# Designing an antibody Fv against a MoaD/ThiS family protein

The target is a MoaD/ThiS family protein from Nitrososphaerota: MRVSLRFIPGSAAKLLGFSSLEVLDLPDRSSYGSLVKLLDERFKASSGSSGESILDHFMLLIGGEPILKKLDQEIDPREEVKVIMLALGG

The starting Fv, numbered sequentially along each chain: VH: EVQLVESGGGLVQPGGSLRLSCAASGYTFTSYVINWVRQAPGKGLEWVGWINTSNGKPTYAADFKRRFTFSLDTSKSTAYLQMNSLRAEDTAVYYCAKGRGKRRYFAGILDVWGQGTLVTVSS VL: DIQLTQSPSSLSASVGDRVTITCSASQDVYALLNWYQQKPGKAPKVLIYFMSFLQSGVPSRFSGSGSGTDFTLTISSLQPEDFATYYCQQNLEIPLTFGQGTKVEIK

This is the structural model for those sequences.
């Protein structure tokens, strides 16, 4: 299955080595939790951070709702995942 | 039971200074940011800023960064707000509040508040 | 800075009524919107975070919804202890900002 990611701002995609609109291939019937795990692996590889999750730095939205509400749900490949870089410094 | 207690409020003259304390208990102090929020009498809530308790890095709302300074004593699990050059419009109840989590997007969710301490700036 | 405008500024309602409070943001806040309740003489307490997550210990009659710039706090059946002022707050960017508040009075 194919999942579309849109980064906001688009330049935030660089933190994962992605384009501002990135399409990923995942196994059919993958959950949103599986997507988060994939992004965690990519974030770790790009940033050198260990023990941190993508969700420590980004809010992910599906249909305007936080992905944290949907981790056990099957991915709808027709829904774009918005990846919002948090402006709160740290 | 997580608890925050503000102290150090009182009556001060315009141009004066005051230091507020925020004593935390019931959780690992260095794992969560401390926010400062004020409320003028009969008015709404205004964010003053926060301090990262793990490294001491403060962030201020623009109106406060010249006159207000955040600091910590991690051995006492206490945050401080130093207020200088006080004005009448600084009269408010000052709250400290804990961020909900240690991650960036949880820091601005204020899940535990102190009772507040009143600062009155009057000639 | 992100401005949050609440509506209405105040309301009176009867016990058992459904109460709706809205919060309009000057820009998209991407569900990074929280709701607080403040009773007279007390500190605020968080009711809802990230638009729709209910804080532990908050009664299920409270709910939040919205999208983009427009958000709603709903009390499905108003209780006497819900007499308070309600604030929305965004945490997308610094400075963190609050709405001006909505005072709910029980008739």
């Amino acid at each position: 299955m194919r999942v579309s990611l849109r980064f906001i701002p688009g330049s935030a995609a660089k933190l994962l080595g992605f384009s501002s609109l990135e399409v990923l291939d995942l196994p059919d019937r993958s959950s949103y939790g599986s997507l988060v795990k994939l992004l965690d692996e990519r974030f770790k590889a790009s940033s050198g951070s260990s023990g941190e999750s993508i969700l420590d730095h980004f809010m992910l939205l599906i249909g305007g709702e936080p992905i944290l509400k949907k981790l056990d749900q099957e991915i709808d490949p027709r829904e774009e995942v918005k990846v919002i870089m948090l402006a709160l410094g740290g | 039971e997580v608890q925050l207690v503000e102290s150090g409020g009182g009556l001060v003259q315009p141009g004066g200074s005051l230091r507020l304390s925020c004593a935390a208990s019931g959780y690992t102090f260095t794992s969560y940011v401390i926010n400062w929020v004020r409320q003028a009498p009969g008015k709404g809530l205004e964010w003053v800023g926060w301090i990262n308790t793990s490294n001491g890095k403060p962030t201020y709302a623009a109106d406060f960064k010249r006159r207000f300074t955040f600091s910590l004593d991690t051995s006492k699990s206490t945050a401080y707000l130093q207020m200088n050059s006080l004005r009448a419009e600084d009269t408010a109840v000052y709250y400290c509040a804990k961020g909900r989590g240690k991650r960036r997007y949880f820091a601005g969710i204020l899940d535990v508040w102190g009772q507040g301490t009143l600062v009155t700036v009057s000639s | 800075d992100i401005q949050l405008t609440q509506s209405p500024s105040s309301l009176s309602a009867s016990v058992g009524d459904r109460v709706t409070i809205t919060c309009s943001a000057s820009q998209d806040v991407y569900a990074l919107l929280n709701w607080y309740q403040q009773k007279p003489g007390k500190a605020p307490k968080v009711l809802i975070y990230f638009m729709s997550f209910l804080q532990s210990g908050v009664p299920s009659r409270f709910s939040g919804s919205g999208s983009g710039t427009d958000f709603t706090l709903t009390i499905s059946s108003l209780q006497p202890e819900d007499f308070a002022t309600y604030y929305c707050q965004q945490n997308l960017e610094i400075p963190l900002t609050f709405g001006q508040g909505t005072k709910v009075e029980i008739k």

All structures and outcomes here are computed by a prediction model rather than measured, so real binding may differ.

## 1. Light-chain Leu92Tyr

Problem: What does light-chain Leu92Tyr do to the strength of the complex?

Solution: Nothing notable is predicted. In CDR-L3, Leu92 forms a backbone-to-backbone hydrogen bond with target Ala87. The tyrosine mutant loses that bond and rests against target Ile84, while heavy-chain Arg103 picks up target Leu55. The gains may simply offset the loss, and the starting design remains the current lead.

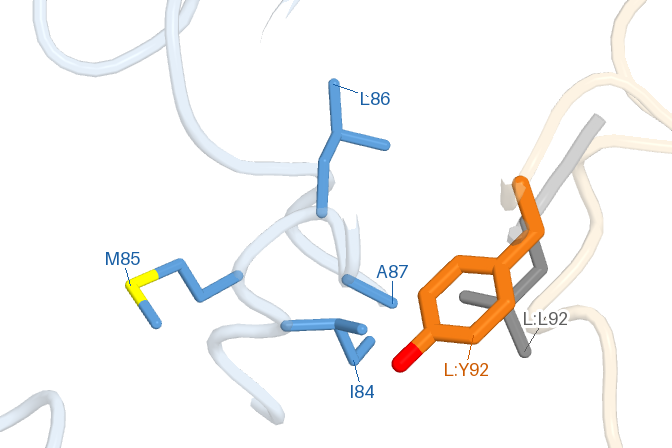
Light-chain Leu92Tyr, with the old side chain gray, the new one orange, and target Ile84, Met85, Leu86 and Ala87 blue. Only one of the repeated predictions is pictured each time, with dashes for its possible hydrogen bonds; the description keeps to bonds found in a majority of the models.

## 2. Heavy-chain Arg103Gly + light-chain Ile94Leu

Problem: Is heavy-chain Arg103Gly + light-chain Ile94Leu a stronger binder than the current lead, or a weaker one?

Solution: A stronger one, as modelled. Glycine in CDR-H3 gives up a salt bridge to target Asp56, while leucine in CDR-L3 keeps the contact with target Leu88. Heavy-chain Tyr105 leaves target Leu55 and Asp56, meets His57 and hydrogen-bonds to the backbone of Leu86. Glycine may let the loop settle differently, but neither substitution can be credited alone. Both are carried forward.

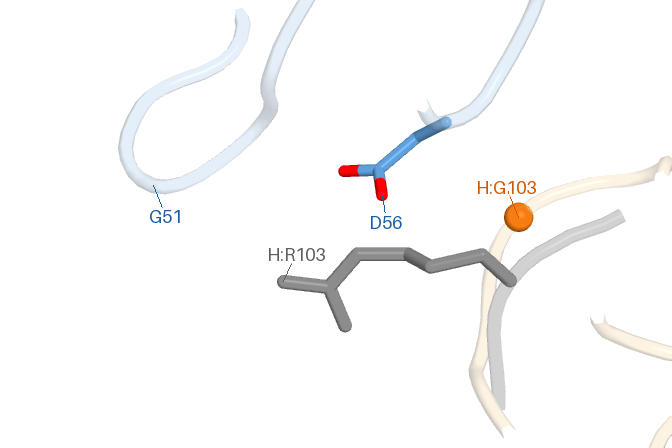
Heavy-chain Arg103Gly with target Gly51 and Asp56.

## 3. Heavy-chain Phe106Leu + light-chain Leu32Val

Problem: In short, what is the expected effect of heavy-chain Phe106Leu + light-chain Leu32Val?

Solution: The pair is expected to diminish binding. Phe106 in CDR-H3 only grazes target Leu55 and Leu68, and leucine finds no lasting contact. Val32 in CDR-L1 still meets target Met59, but light-chain Leu94 loses target Leu88. Both side chains shrink, and this mutant cannot tell us which matters.

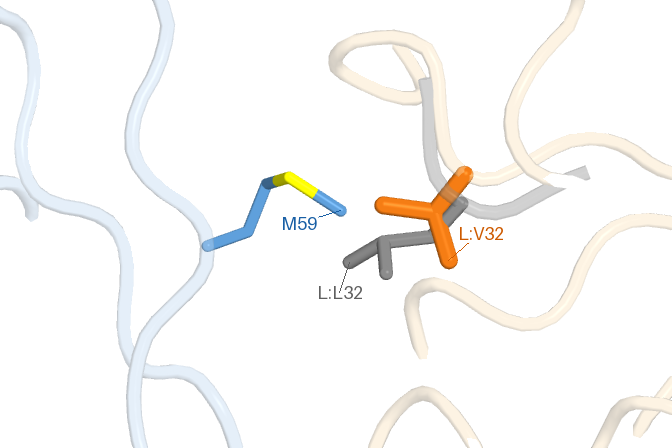
Light-chain Leu32Val with target Met59.

## 4. Heavy-chain Tyr105Gly

Problem: Up, down or flat: where does heavy-chain Tyr105Gly send binding?

Solution: Down, in the prediction. This CDR-H3 tyrosine lies against target His57, Phe58 and Met85 and hydrogen-bonds to the backbone of Leu86. Glycine hardly reaches the target, the Fv shifts, and the light chain loses contacts with target Pro66 and Leu68. The position seems to need a side chain to seat the loop.

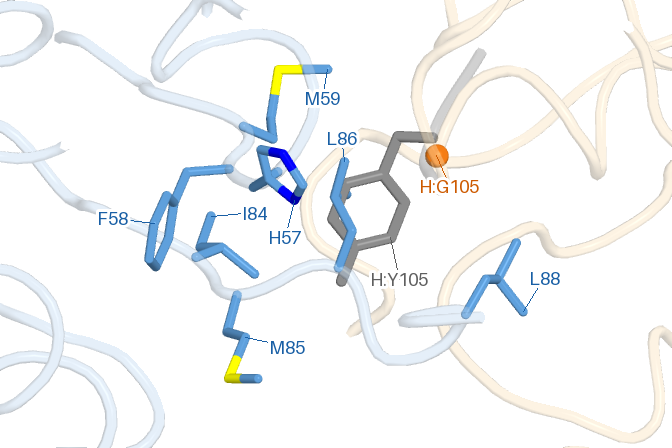
Heavy-chain Tyr105Gly with target residues including His57, Phe58, Met85 and Leu86.

## 5. Light-chain Met51His

Problem: With light-chain Met51His, would the binder hold the target more firmly?

Solution: No, it is predicted to hold about as firmly as before. Met51 in CDR-L2 merely brushes target Gly64 and Pro66. Histidine leans on that proline and hydrogen-bonds to target Glu65, while light-chain Leu94 loses target Leu88. A new hydrogen bond must compete with water, so it may bring little net gain. Methionine stays.

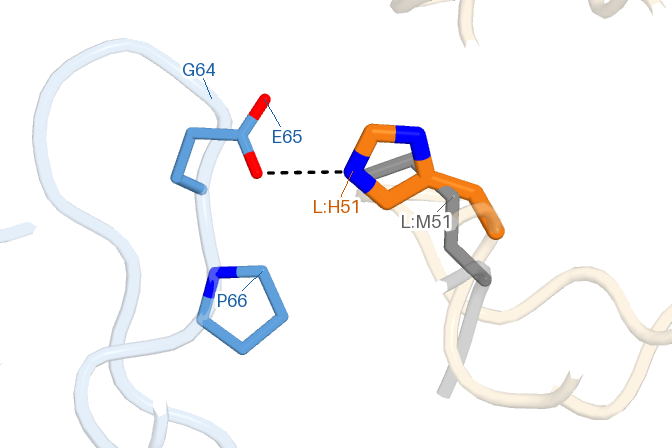
Light-chain Met51His with target Gly64, Glu65 and Pro66.

## 6. Heavy-chain Arg104Ser

Problem: What does heavy-chain Arg104Ser do to the strength of the complex?

Solution: It is predicted to weaken it greatly. Arg104 in CDR-H3 pairs its backbone with that of target Asp56 and touches target Leu88. Serine bonds to the backbone of Leu88 instead. Heavy-chain Tyr105 also loses its bond to target Leu86, and light-chain contacts with target Pro66 and Leu68 drop away. Arginine may hold the loop in a position that supports the wider interface.

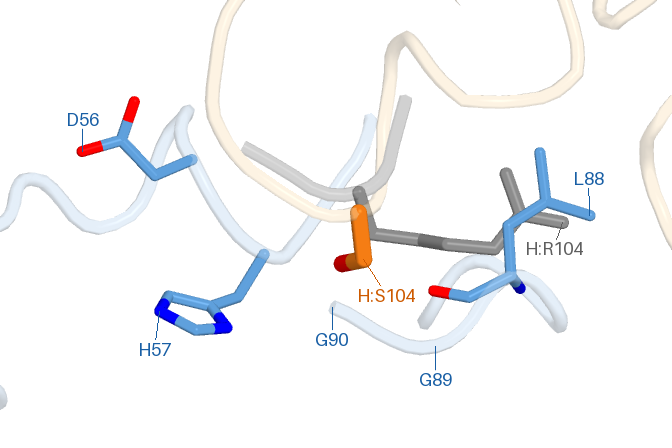
Heavy-chain Arg104Ser with target Asp56, His57, Leu88, Gly89 and Gly90.

## 7. Light-chain Leu32Phe

Problem: Which better describes light-chain Leu32Phe: stronger than the current lead, or weaker?

Solution: Far weaker, by prediction. Leu32 in CDR-L1 sits against Met59, on a target strand. With phenylalanine, the Fv cannot be placed reliably, so its contacts are unknown. Since both residues are hydrophobic, the likely difficulty is the size and rigidity of the ring.

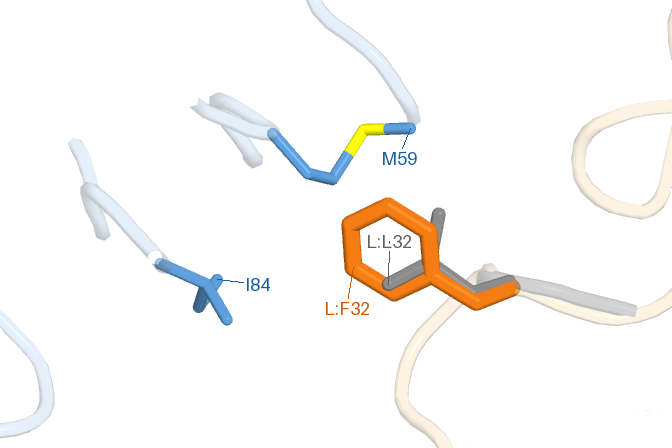
Light-chain Leu32Phe laid onto the earlier design's pose, with target Met59 and Ile84.

## 8. Light-chain Tyr30Arg

Problem: Briefly, how should light-chain Tyr30Arg affect binding?

Solution: It is expected to diminish binding sharply. Tyr30 in CDR-L1 covers a hydrophobic patch formed by Ile8, Leu61 and Ile84 on the target's strands. The arginine mutant yields no trustworthy binding geometry. A flexible, charged side chain is probably a poor replacement for an aromatic ring on this nonpolar surface.

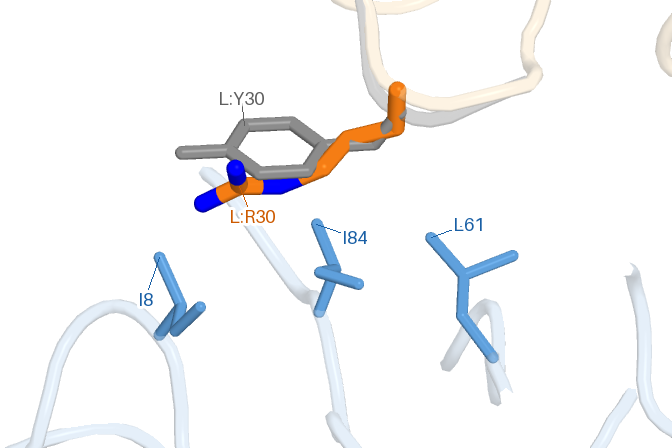
Light-chain Tyr30Arg laid onto the earlier design's pose, with target Ile8, Leu61 and Ile84.

## 9. Heavy-chain Tyr105Val

Problem: Does binding go up, go down or stay flat with heavy-chain Tyr105Val?

Solution: Predicted binding goes up. Valine keeps the tyrosine's contacts with target His57 and Phe58, gives up Met85, and touches Leu86 instead of hydrogen-bonding to it. Its backbone now pairs with that of target Asp56, and light-chain Leu92 regains its bond to target Ala87. A compact, branched side chain may let CDR-H3 fit closely while supplying the packing that glycine lacks. This mutant becomes the current lead.

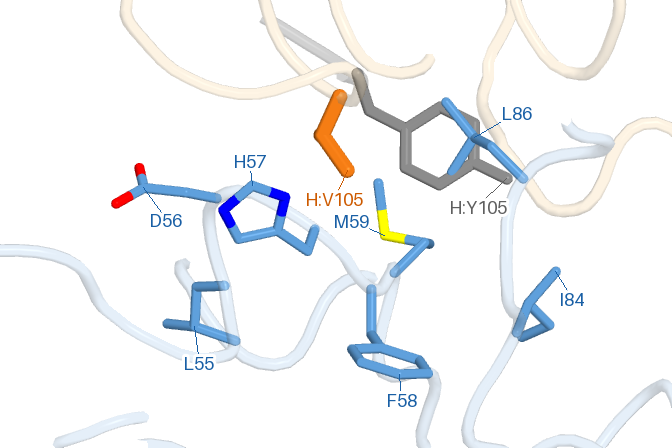
Heavy-chain Tyr105Val with target residues including Asp56, His57, Phe58 and Leu86.

## 10. Heavy-chain Phe106Pro

Problem: Would heavy-chain Phe106Pro give a firmer hold on the target?

Solution: No, the modelled hold is less firm. In the current lead, Phe106 rests against target Asp56. With proline the pose shifts, the residue only skims target Ala87 and Leu88, and heavy-chain Arg104 and Val105 lose their backbone bonds to target Asp56. Proline's constrained backbone may distort CDR-H3, and new contacts from heavy-chain Trp50 to the target's tail apparently do not compensate.

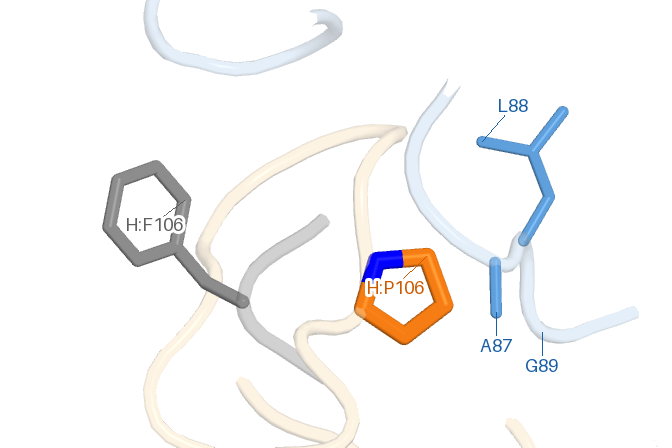
Heavy-chain Phe106Pro, the old binder laid onto the new pose, with target Ala87, Leu88 and Gly89.

## 11. Light-chain Tyr30Phe + Phe53Gln

Problem: What does light-chain Tyr30Phe + Phe53Gln do to the strength of the complex?

Solution: It weakens the predicted complex severely. Beforehand, Tyr30 covers target Ile8, Leu61 and Ile84, and Phe53 in CDR-L2 lies across target Pro66, Leu68 and Lys69. Afterwards, no dependable pose emerges. Exchanging a ring for a polar amide is chemically more drastic than removing a hydroxyl, but either substitution could be responsible.

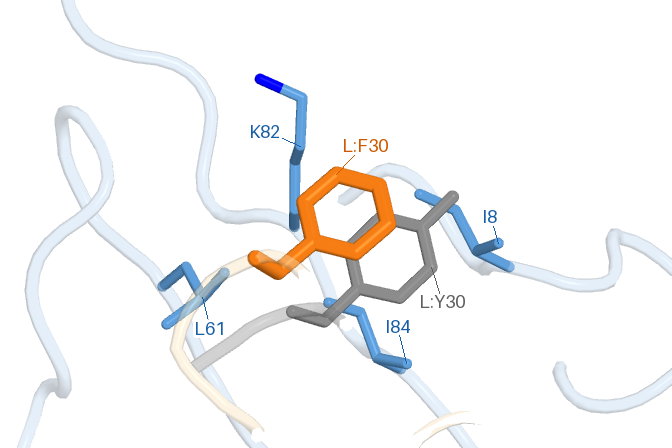
Light-chain Tyr30Phe with target Ile8, Leu61, Lys82 and Ile84.

## 12. Heavy-chain Ala107Gly

Problem: Is heavy-chain Ala107Gly a stronger or a weaker binder than the current lead?

Solution: A much weaker one, as computed. Ala107 in CDR-H3 has no consistent contact with the target, yet the glycine mutant cannot be positioned with confidence. Contacts do not explain this. Perhaps losing the methyl group leaves the loop too flexible.

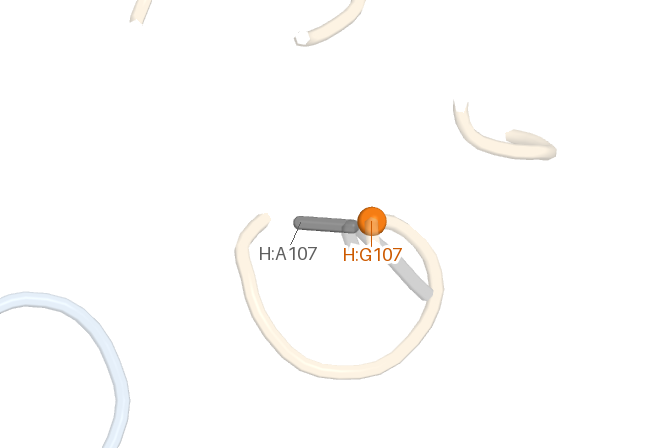
Heavy-chain Ala107Gly, with no target residue near enough to draw.

## 13. Light-chain Leu32Val

Problem: What should we expect from light-chain Leu32Val alone?

Solution: It is expected to have no appreciable effect on binding. Valine keeps leucine's contacts with target Met59 and Leu86, and heavy-chain Trp50 gains target Leu88. A smaller aliphatic residue seems tolerated. That points toward heavy-chain Phe106Leu as the cost in mutant 3, although the current lead has changed since then. Leu32 stays.

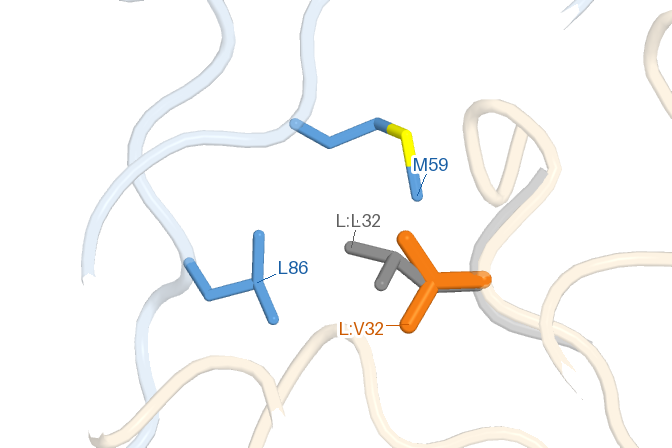
Light-chain Leu32Val with target Met59 and Leu86.

## 14. Light-chain Ala31Val + Leu32Arg

Problem: Up, down or flat: how does light-chain Ala31Val + Leu32Arg affect binding?

Solution: Steeply down, in the prediction. In CDR-L1, Ala31 touches target Pro66 and Leu32 meets target Met59 and Leu86. The mutant has no reliable placement. Arginine would bring bulk and charge to a nonpolar site that also disfavors phenylalanine, and valine might crowd the proline. Their effects cannot be separated.

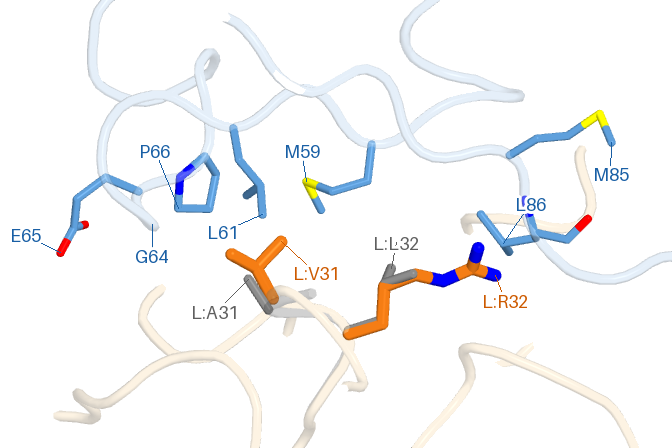
Light-chain Ala31Val + Leu32Arg laid onto the earlier design's pose, with target residues including Met59, Pro66 and Leu86.

## 15. Light-chain Asn91His

Problem: Would the binder grip the target more firmly with light-chain Asn91His?

Solution: Yes, a firmer grip is predicted. Asparagine and histidine at this CDR-L3 position both make only glancing contact with target Leu86, so their own contacts do not explain the gain. Heavy-chain Arg104 now settles against that leucine, which suggests an indirect effect on CDR-H3. This mutant becomes the current lead.

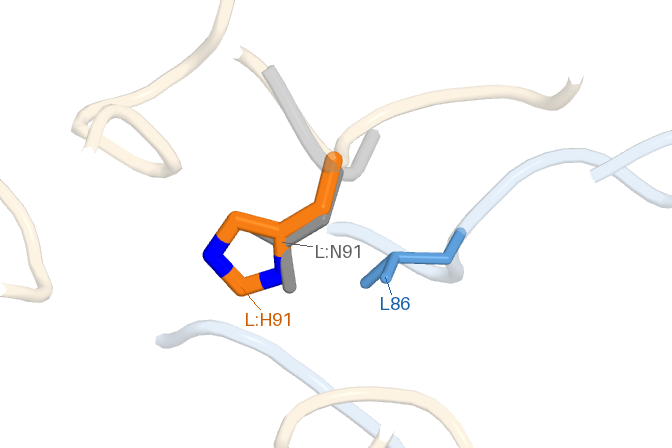
Light-chain Asn91His with target Leu86.

## 16. Heavy-chain Phe106Pro

Problem: With light-chain His91 in place, what does heavy-chain Phe106Pro do to the strength of the complex?

Solution: It is again predicted to weaken it. This time proline keeps phenylalanine's contact with target Asp56, while light-chain Ser52 loses a backbone hydrogen bond to target Lys69. The local contacts explain little, but the repeated outcome suggests that CDR-H3 benefits from the ring or from a less constrained backbone. Phe106 stays.

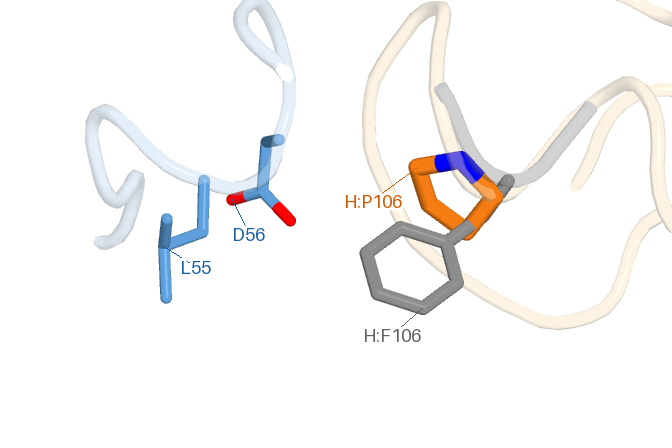
Heavy-chain Phe106Pro with target Leu55 and Asp56.

## What this target wants from a binder

The best design is mutant 15, which carries heavy-chain Arg103Gly + Tyr105Val and light-chain Asn91His + Ile94Leu. It is predicted to bind far better than the starting Fv.

Its sequence: VH: EVQLVESGGGLVQPGGSLRLSCAASGYTFTSYVINWVRQAPGKGLEWVGWINTSNGKPTYAADFKRRFTFSLDTSKSTAYLQMNSLRAEDTAVYYCAKGRGKGRVFAGILDVWGQGTLVTVSS VL: DIQLTQSPSSLSASVGDRVTITCSASQDVYALLNWYQQKPGKAPKVLIYFMSFLQSGVPSRFSGSGSGTDFTLTISSLQPEDFATYYCQQHLELPLTFGQGTKVEIK

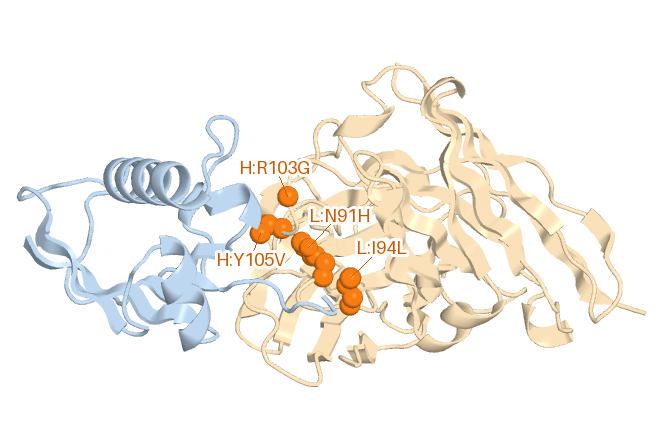
The whole final complex, with the target pale blue, the binder pale orange, and side chains that differ from the start as orange spheres.

In the heavy chain, the predictions favor a CDR-H3 whose backbone bonds to target Asp56 through positions 104 and 105. They prefer arginine to serine at 104, where it also reaches target Leu86 and Gly90. At 105, compact valine against target His57, Phe58 and Leu86 outperforms tyrosine, which outperforms glycine. Phe106 and Ala107 seem to support the loop, while the salt bridge from position 103 appears dispensable.

In the light chain, they favor hydrophobic side chains of matching size: Tyr30 over target Ile8, Leu61 and Ile84, and leucine or valine at 32 against target Met59 and Leu86. The best design also keeps Ala31 on target Pro66, and aromatic Phe50 and Phe53 around target Leu68. Its Ser52 hydrogen-bonds to target Lys69, its Leu92 backbone pairs with target Ala87, and its His91 seems to help indirectly.

The predictions disfavor arginine at light-chain 30, phenylalanine at light-chain 32, glycine at heavy-chain 105 or 107, and proline at heavy-chain 106. The light-chain pairs Tyr30Phe + Phe53Gln and Ala31Val + Leu32Arg also fare badly. Overall, they favor snug nonpolar packing and a well-seated CDR-H3 over simply adding polar side-chain contacts.